# Changing a nanobody against acyl carrier protein

The target is acyl carrier protein: MIDRIRTLLSGHPMIPLDFSALSDDANLYDAGLTSFASVQMMLALEEEFDIEFPEAMLTRRTFASLANIADAVTQITRKAA

The starting nanobody, numbered sequentially along its chain: QVQLQESGGGLVQPGGSLRLSCAASGSIRSNDVIGWYRQAPGKQREPVAISLSEDILLYAEPVKGRFTISRDNAQNKVYLQMNSLKPEDTAVYYCWLYERRTHAGSWGQGTQVTVSS

In silico complex, binder last:
Amino acid sequence: MIDRIRTLLSGHPMIPLDFSALSDDANLYDAGLTSFASVQMMLALEEEFDIEFPEAMLTRRTFASLANIADAVTQITRKAA
Amino acid sequence: QVQLQESGGGLVQPGGSLRLSCAASGSIRSNDVIGWYRQAPGKQREPVAISLSEDILLYAEPVKGRFTISRDNAQNKVYLQMNSLKPEDTAVYYCWLYERRTHAGSWGQGTQVTVSS
């Protein structure tokens, strides 16, 4: 899951982070993720996994690391199944 | 794919106001993402304001307190109210709509805003 997410986000032109250099638990906002880029990240994840993040998950904590993102996607995917 | 058409750009004096409008060819749902981007000469296109929902609004720091994004879903319209305009706001402004249900993003053609005395 995390490796798939890392690969997805590394190719995104509107997310200017080097995800290959970041650990699974690295704080993405500390690494330079902006609020605007986090929206683009959310939308890319929704397209890749064919999901919609519930409004309650639209928080900085949800997108704070690759590990947090993977946990959120896993929860949504299991619920949609 | 929804088509978008901006209007309301023009020439305005510093301190003036403009209201940009964006007409969508299809329905705007409450959970669709809407935004305004701008591109000044020699610069990359940058986000100005994004509405994730009616309650979740993001603004670029240089425009906070001066610009207001809004939507009228019944009329399929998106707006950007721009107050206290400065020469550095001079750019082509683009409307953006992202349909979360279909994962489809659409851009308008752009409208020029020029702030000059």

All structures and binding effects described here are predicted by computation, not measured in a laboratory.

## Round 1: I56V/W96Y/Y98I

The binder's Ile56, in CDR2, rests against target Glu55, while Trp96 and Tyr98, in CDR3, lie on target Leu43. Predicted binding is reduced, so the starting design remains the running best, which only a higher-ranking variant replaces. Ile98 still reaches Leu43, but Val56 and Tyr96 make no lasting contact, perhaps because they are smaller.

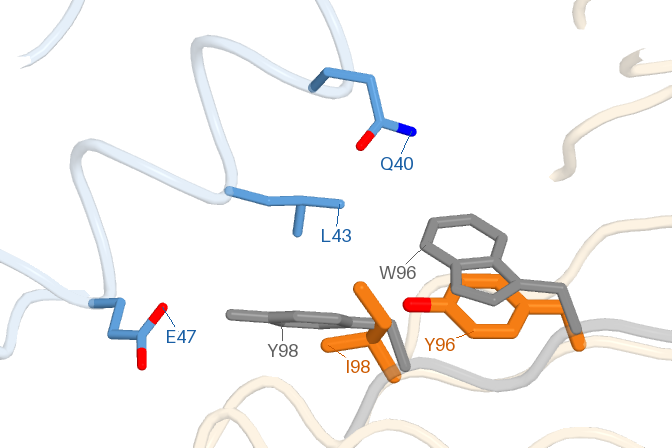
Y98I and W96Y beside target Gln40, Leu43 and Glu47, with old side chains gray, new ones orange and target residues blue. Each close-up shows one of several predicted models, with close polar atoms joined by dashes; the description keeps to bonds found in a majority of the models.

## Round 2: L52G/R100Y

Leu52 in CDR2 touches target Val39. Arg100 in CDR3 forms a salt bridge with target Glu46, hydrogen-bonds to the Phe53 backbone and lies against Leu43 and Glu52. The variant ranks far lower. It cannot be placed reliably on the target, so any explanation is tentative, but glycine removes a hydrophobic side chain and tyrosine cannot form the salt bridge.

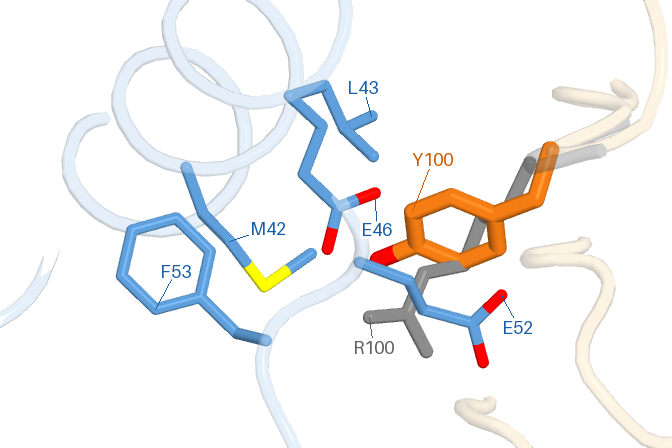
R100Y laid onto the earlier design's pose, with target Met42, Leu43, Glu46, Glu52 and Phe53.

## Round 3: V33M/R100W

Val33 in CDR1 only grazes target Val39 and Leu43, while Arg100 pairs with target Glu46. The predicted effect is strongly negative. The binder shifts, bringing Met33 against target Val39 and Leu58, and Trp100 against target Met42, Pro54, Glu55 and Leu58. This new packing apparently cannot repay the loss of arginine's polar bonds and of binder His103's packing on target Glu46 and Glu47.

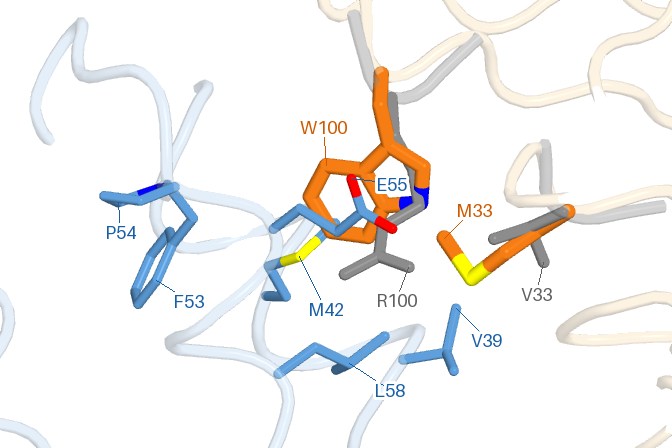
R100W and V33M, with the old binder laid onto the new pose, near target Val39, Met42, Phe53, Pro54, Glu55 and Leu58.

## Round 4: I56L/Y98L

The binder's Ile56 and Tyr98 contact target Glu55 and Leu43, respectively. This pair is predicted to weaken binding. Leu56 moves to target Leu58, and Leu98 stays on Leu43, while the binder's Arg100 trades packing on Leu43 for Glu46. Both new side chains find hydrophobic partners, so the contacts leave the decline unexplained.

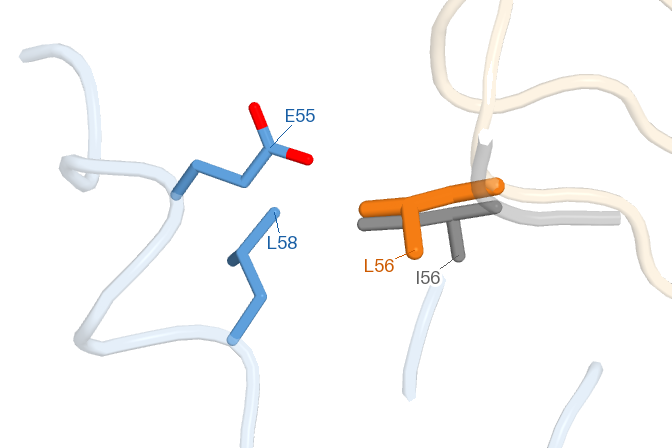
I56L with target Glu55 and Leu58.

## Round 5: I56V/Y59R/R100K

In CDR2, Ile56 meets target Glu55 and Tyr59 brushes target Phe36; Arg100 bonds to target Glu46 and Phe53. The result is a poorer predicted binder. Val56 again loses contact, and Arg59 stays peripheral. Lys100 keeps the salt bridge but not the backbone hydrogen bond or the packing, suggesting that arginine's broad guanidinium group offers more than charge.

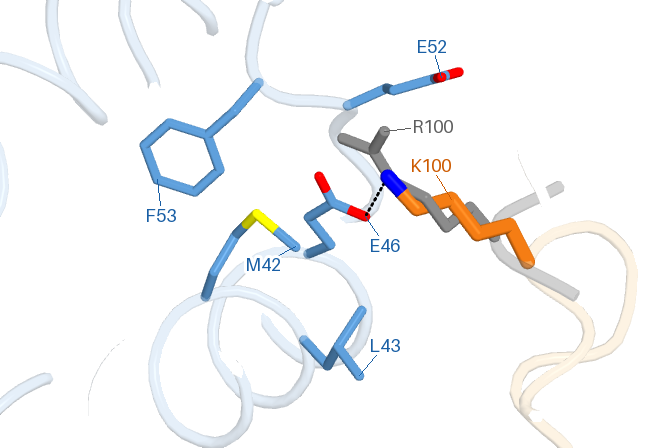
R100K among target Met42, Leu43, Glu46, Glu52 and Phe53.

## Round 6: N31K/I56W/Y59L

Asn31 in CDR1 hydrogen-bonds to target Glu52, Ile56 leans on target Glu55, and Tyr59 skims target Phe36. The variant ranks lower. Lys31 makes a salt bridge with Glu52, Trp56 reaches target Leu58, and Leu59 remains marginal. The binder's Arg100 no longer packs against Glu52, so the new charge pair may come at the expense of an existing contact.

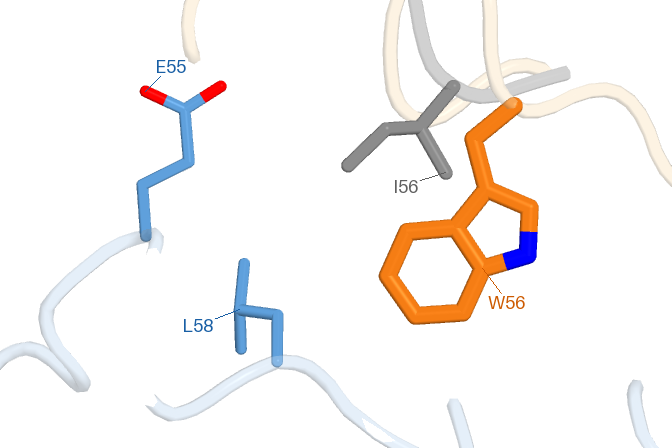
I56W beside target Glu55 and Leu58.

## Round 7: E54P/Y98V

Glu54 in CDR2 has no lasting target contact, and Tyr98 sits on target Leu43. Predicted binding is improved, and this becomes the running best. Pro54 makes no steady contact either, while Val98 keeps Leu43. The binder's Val33 now packs on Leu43, and Arg100 moves from it to target Met42 and Glu46. Compact valine may let its neighbors settle, while proline may stiffen the loop and removes a negative charge near an acidic target. Their contributions cannot be separated.

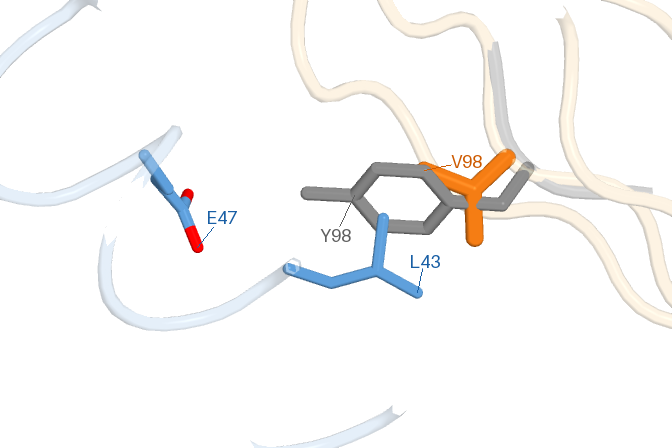
Y98V with target Leu43 and Glu47.

## Round 8: N31F/H103V

Asn31 bonds to target Glu52. His103 in CDR3 lies along target Glu46 and Glu47, hydrogen-bonding to Asp50 and the Glu46 backbone. Together the changes are predicted to weaken binding greatly. Phe31 has no steady partner, and Val103 just grazes Glu47. Neither side chain can donate the lost hydrogen bonds, which probably outweighs a new salt bridge from binder Arg101 to target Asp50.

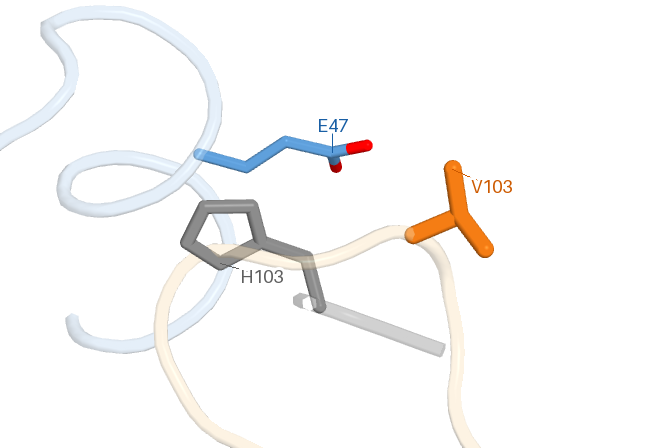
H103V near target Glu47, with the old binder laid onto the new pose.

## Round 9: V33E/L52Y

The binder's Val33 touches target Leu43, and its Leu52 lies against target Val39 and Met42. This is a much poorer predicted binder, and its position on the target is uncertain. Plausibly, glutamate is costly to bury against this hydrophobic patch and tyrosine is too bulky for it.

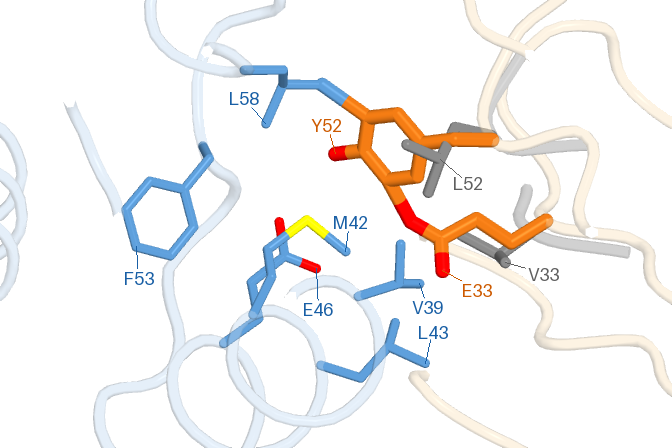
L52Y and V33E with target Val39, Met42, Leu43, Glu46, Phe53 and Leu58.

## Round 10: N31F/R100L

The binder's Asn31 and Arg100 both touch target Glu52, and Arg100 also engages Met42, Glu46 and the Phe53 backbone. Predicted binding is sharply reduced. Phe31 again finds no partner, and Leu100 retains only packing against Glu52. Nonpolar side chains seem poorly suited to this acidic edge.

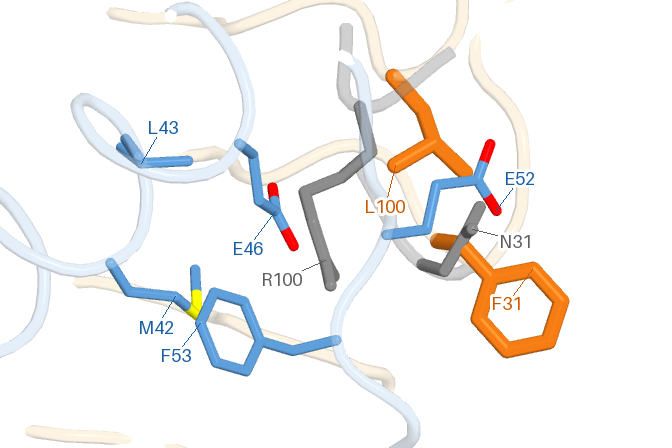
R100L and N31F near target Met42, Leu43, Glu46, Glu52 and Phe53.

## Round 11: L52V/D55A

In CDR2, Leu52 contacts target Val39 and Met42. Asp55 has no steady contact, though in the starting design it lay near the like-charged target Glu55. The predicted effect is positive, and both changes join the running best. Val52 preserves leucine's contacts with less bulk, and Ala55 lightly touches Glu55. Relief of charge repulsion is a plausible reason, although neither change is tested alone.

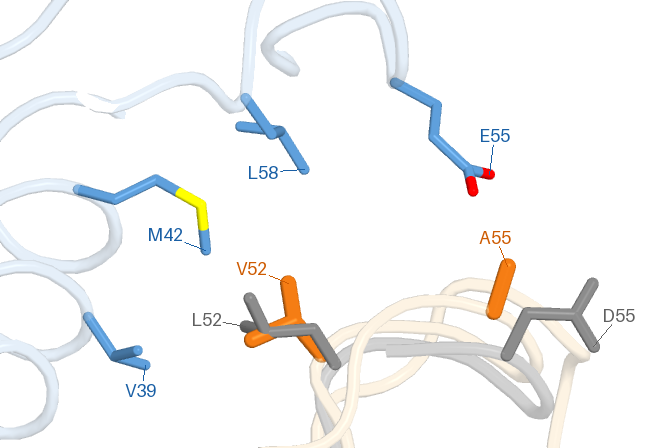
L52V and D55A with target Val39, Met42, Glu55 and Leu58.

## Round 12: R29Y/S53T/T102I

Ser53 in CDR2 hydrogen-bonds to target Glu55, whereas Arg29 in CDR1 and Thr102 in CDR3 make no lasting contact. The variant ranks higher and becomes the running best. Thr53 keeps the hydrogen bond and adds packing against Glu55, although binder Ile56 leaves that residue and Arg100 leaves target Met42. Threonine's extra methyl group may help, but Tyr29 and Ile102, still without steady contacts, could act indirectly.

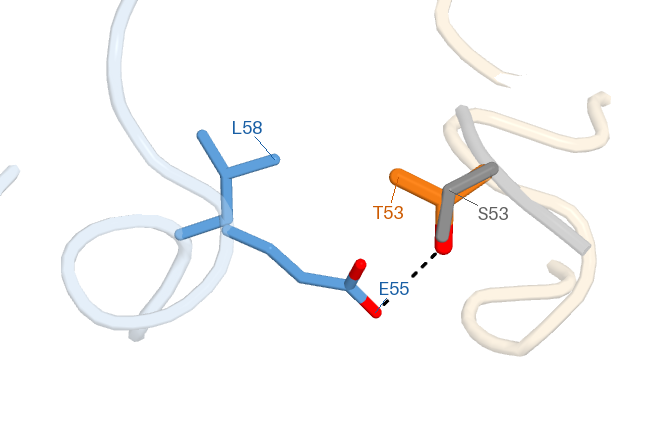
S53T beside target Glu55 and Leu58.

## Round 13: V98S/R100F

In CDR3, Val98 rests on target Leu43, and Arg100 engages target Glu46, Glu52 and Phe53. The predicted effect is strongly negative. Ser98 scarcely reaches Leu43, Phe100 holds no steady contact, and binder His103 loses its packing on target Glu46 and Glu47. The loop probably suffers from losing both hydrophobic and charged anchors.

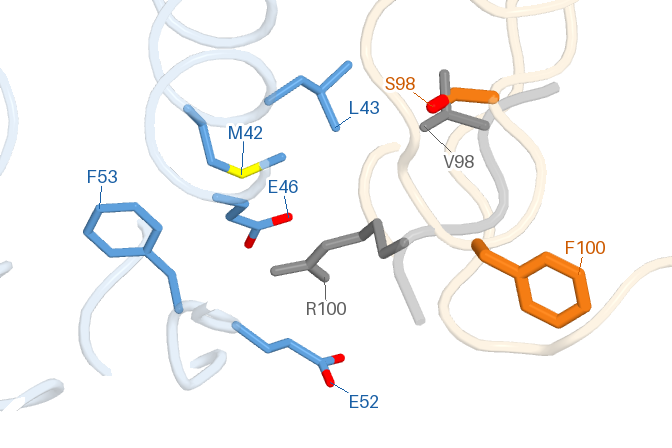
R100F and V98S with target Met42, Leu43, Glu46, Glu52 and Phe53.

## Round 14: I50L/R100S

Ile50 in CDR2 lies against target Phe36, while Arg100 bonds to target Glu46 and Phe53. Predicted binding is reduced. Leu50 keeps Phe36 and adds target Val39, but Ser100 only brushes Glu46 and Glu52. Though polar, serine is short and uncharged, and so seems unable to do arginine's job.

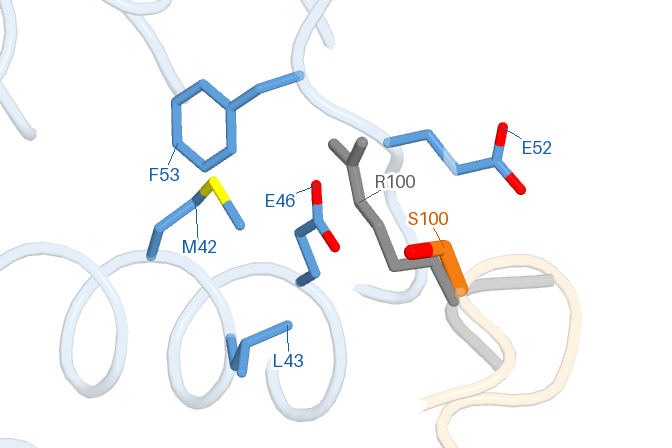
R100S among target Met42, Leu43, Glu46, Glu52 and Phe53.

## Round 15: I50L/Y59E

The binder's Ile50 packs against target Phe36, which its Tyr59 only skims. The variant ranks lower. Leu50 again spans Phe36 and Val39, and Glu59 remains peripheral. The contacts offer no clear cause, though added negative charge may be unwelcome near an acidic target.

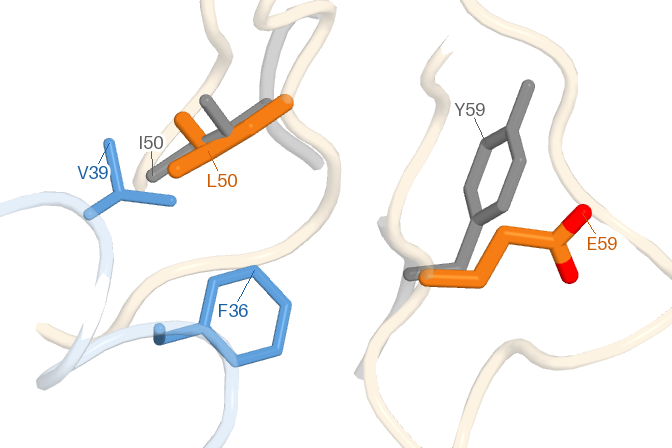
I50L and Y59E with target Phe36 and Val39.

## Round 16: N31H/I50Y

The binder's Asn31 hydrogen-bonds to and packs against target Glu52, and Ile50 sits on target Phe36. These changes are predicted to weaken binding. His31 hardly touches Glu52. Tyr50 contacts Phe36 and Val39 and hydrogen-bonds to target Gln40, but the binder's Leu58 loses Phe36. Crowding by the ring and the missing bond at position 31 may outweigh the gains.

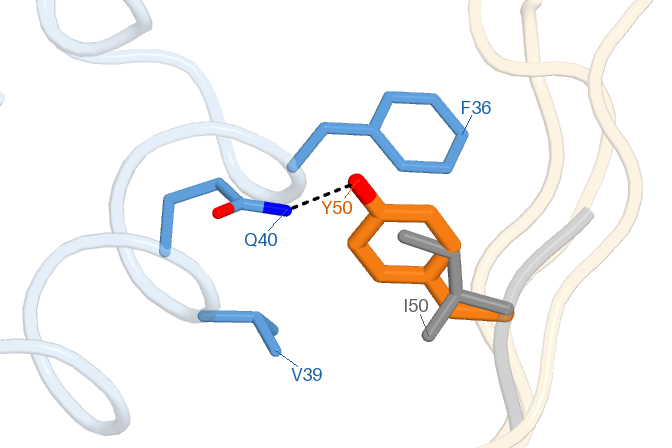
I50Y beside target Phe36, Val39 and Gln40.

## Round 17: V33A/I56E

The binder's Val33 now lightly touches target Val39, Met42 and Leu43, and Ile56 rests on target Leu58. The result is a far poorer predicted binder. Ala33 loses contact, Glu56 only grazes target Leu58, and binder Thr53 lets go of target Glu55. Glutamate probably fits badly between a hydrophobic residue and a like charge, while alanine may leave a gap.

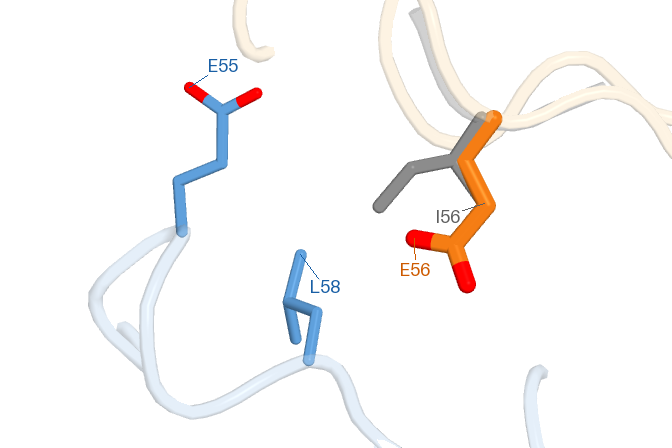
I56E with target Glu55 and Leu58.

## The final design

The best design overall comes from round 12 and carries R29Y/L52V/S53T/E54P/D55A/Y98V/T102I. It ranks far higher than the start, and its interface is predicted with confidence.

Its sequence is: QVQLQESGGGLVQPGGSLRLSCAASGSIYSNDVIGWYRQAPGKQREPVAISVTPAILLYAEPVKGRFTISRDNAQNKVYLQMNSLKPEDTAVYYCWLVERRIHAGSWGQGTQVTVSS

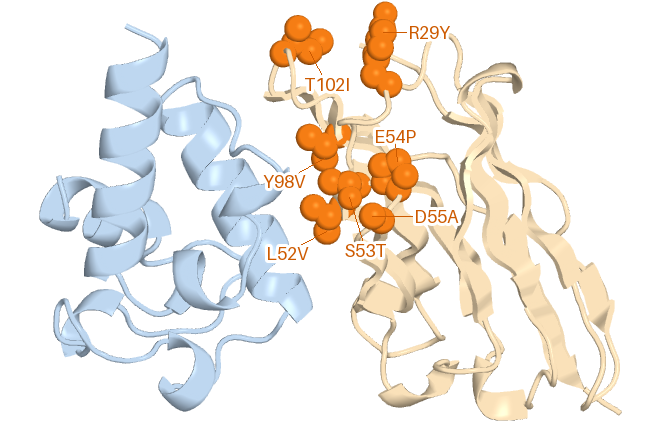
The final complex, with the target pale blue, the binder pale orange and side chains that differ from the start as orange spheres.

## What this target wants from a binder

The predictions favor hydrophobic side chains of fitting size over the target's nonpolar face. Binder Pro47, Ile50, Leu58 and Ala60 surround target Phe36. Compact Val52 meets target Val39 and Met42, Trp96 and Val98 cover target Leu43, and Ile56 rests on target Leu58.

Around this face, the predictions favor hydrogen-bond donors. Binder Arg100 joins target Glu46 and the Phe53 backbone, and every variant replacing it ranks lower, even with lysine. Binder His103 bonds to target Asp50, Asn31 to Glu52, Thr53 to Glu55 and framework Tyr37 to Gln40.

The predictions argue against making binder positions 31, 100 or 103 nonpolar, placing acidic residues at 33 or 54 to 56, and using glycine or tyrosine at 52. Extra contacts alone do not ensure better predicted binding. Because every round combines changes, these preferences for individual positions remain inferences.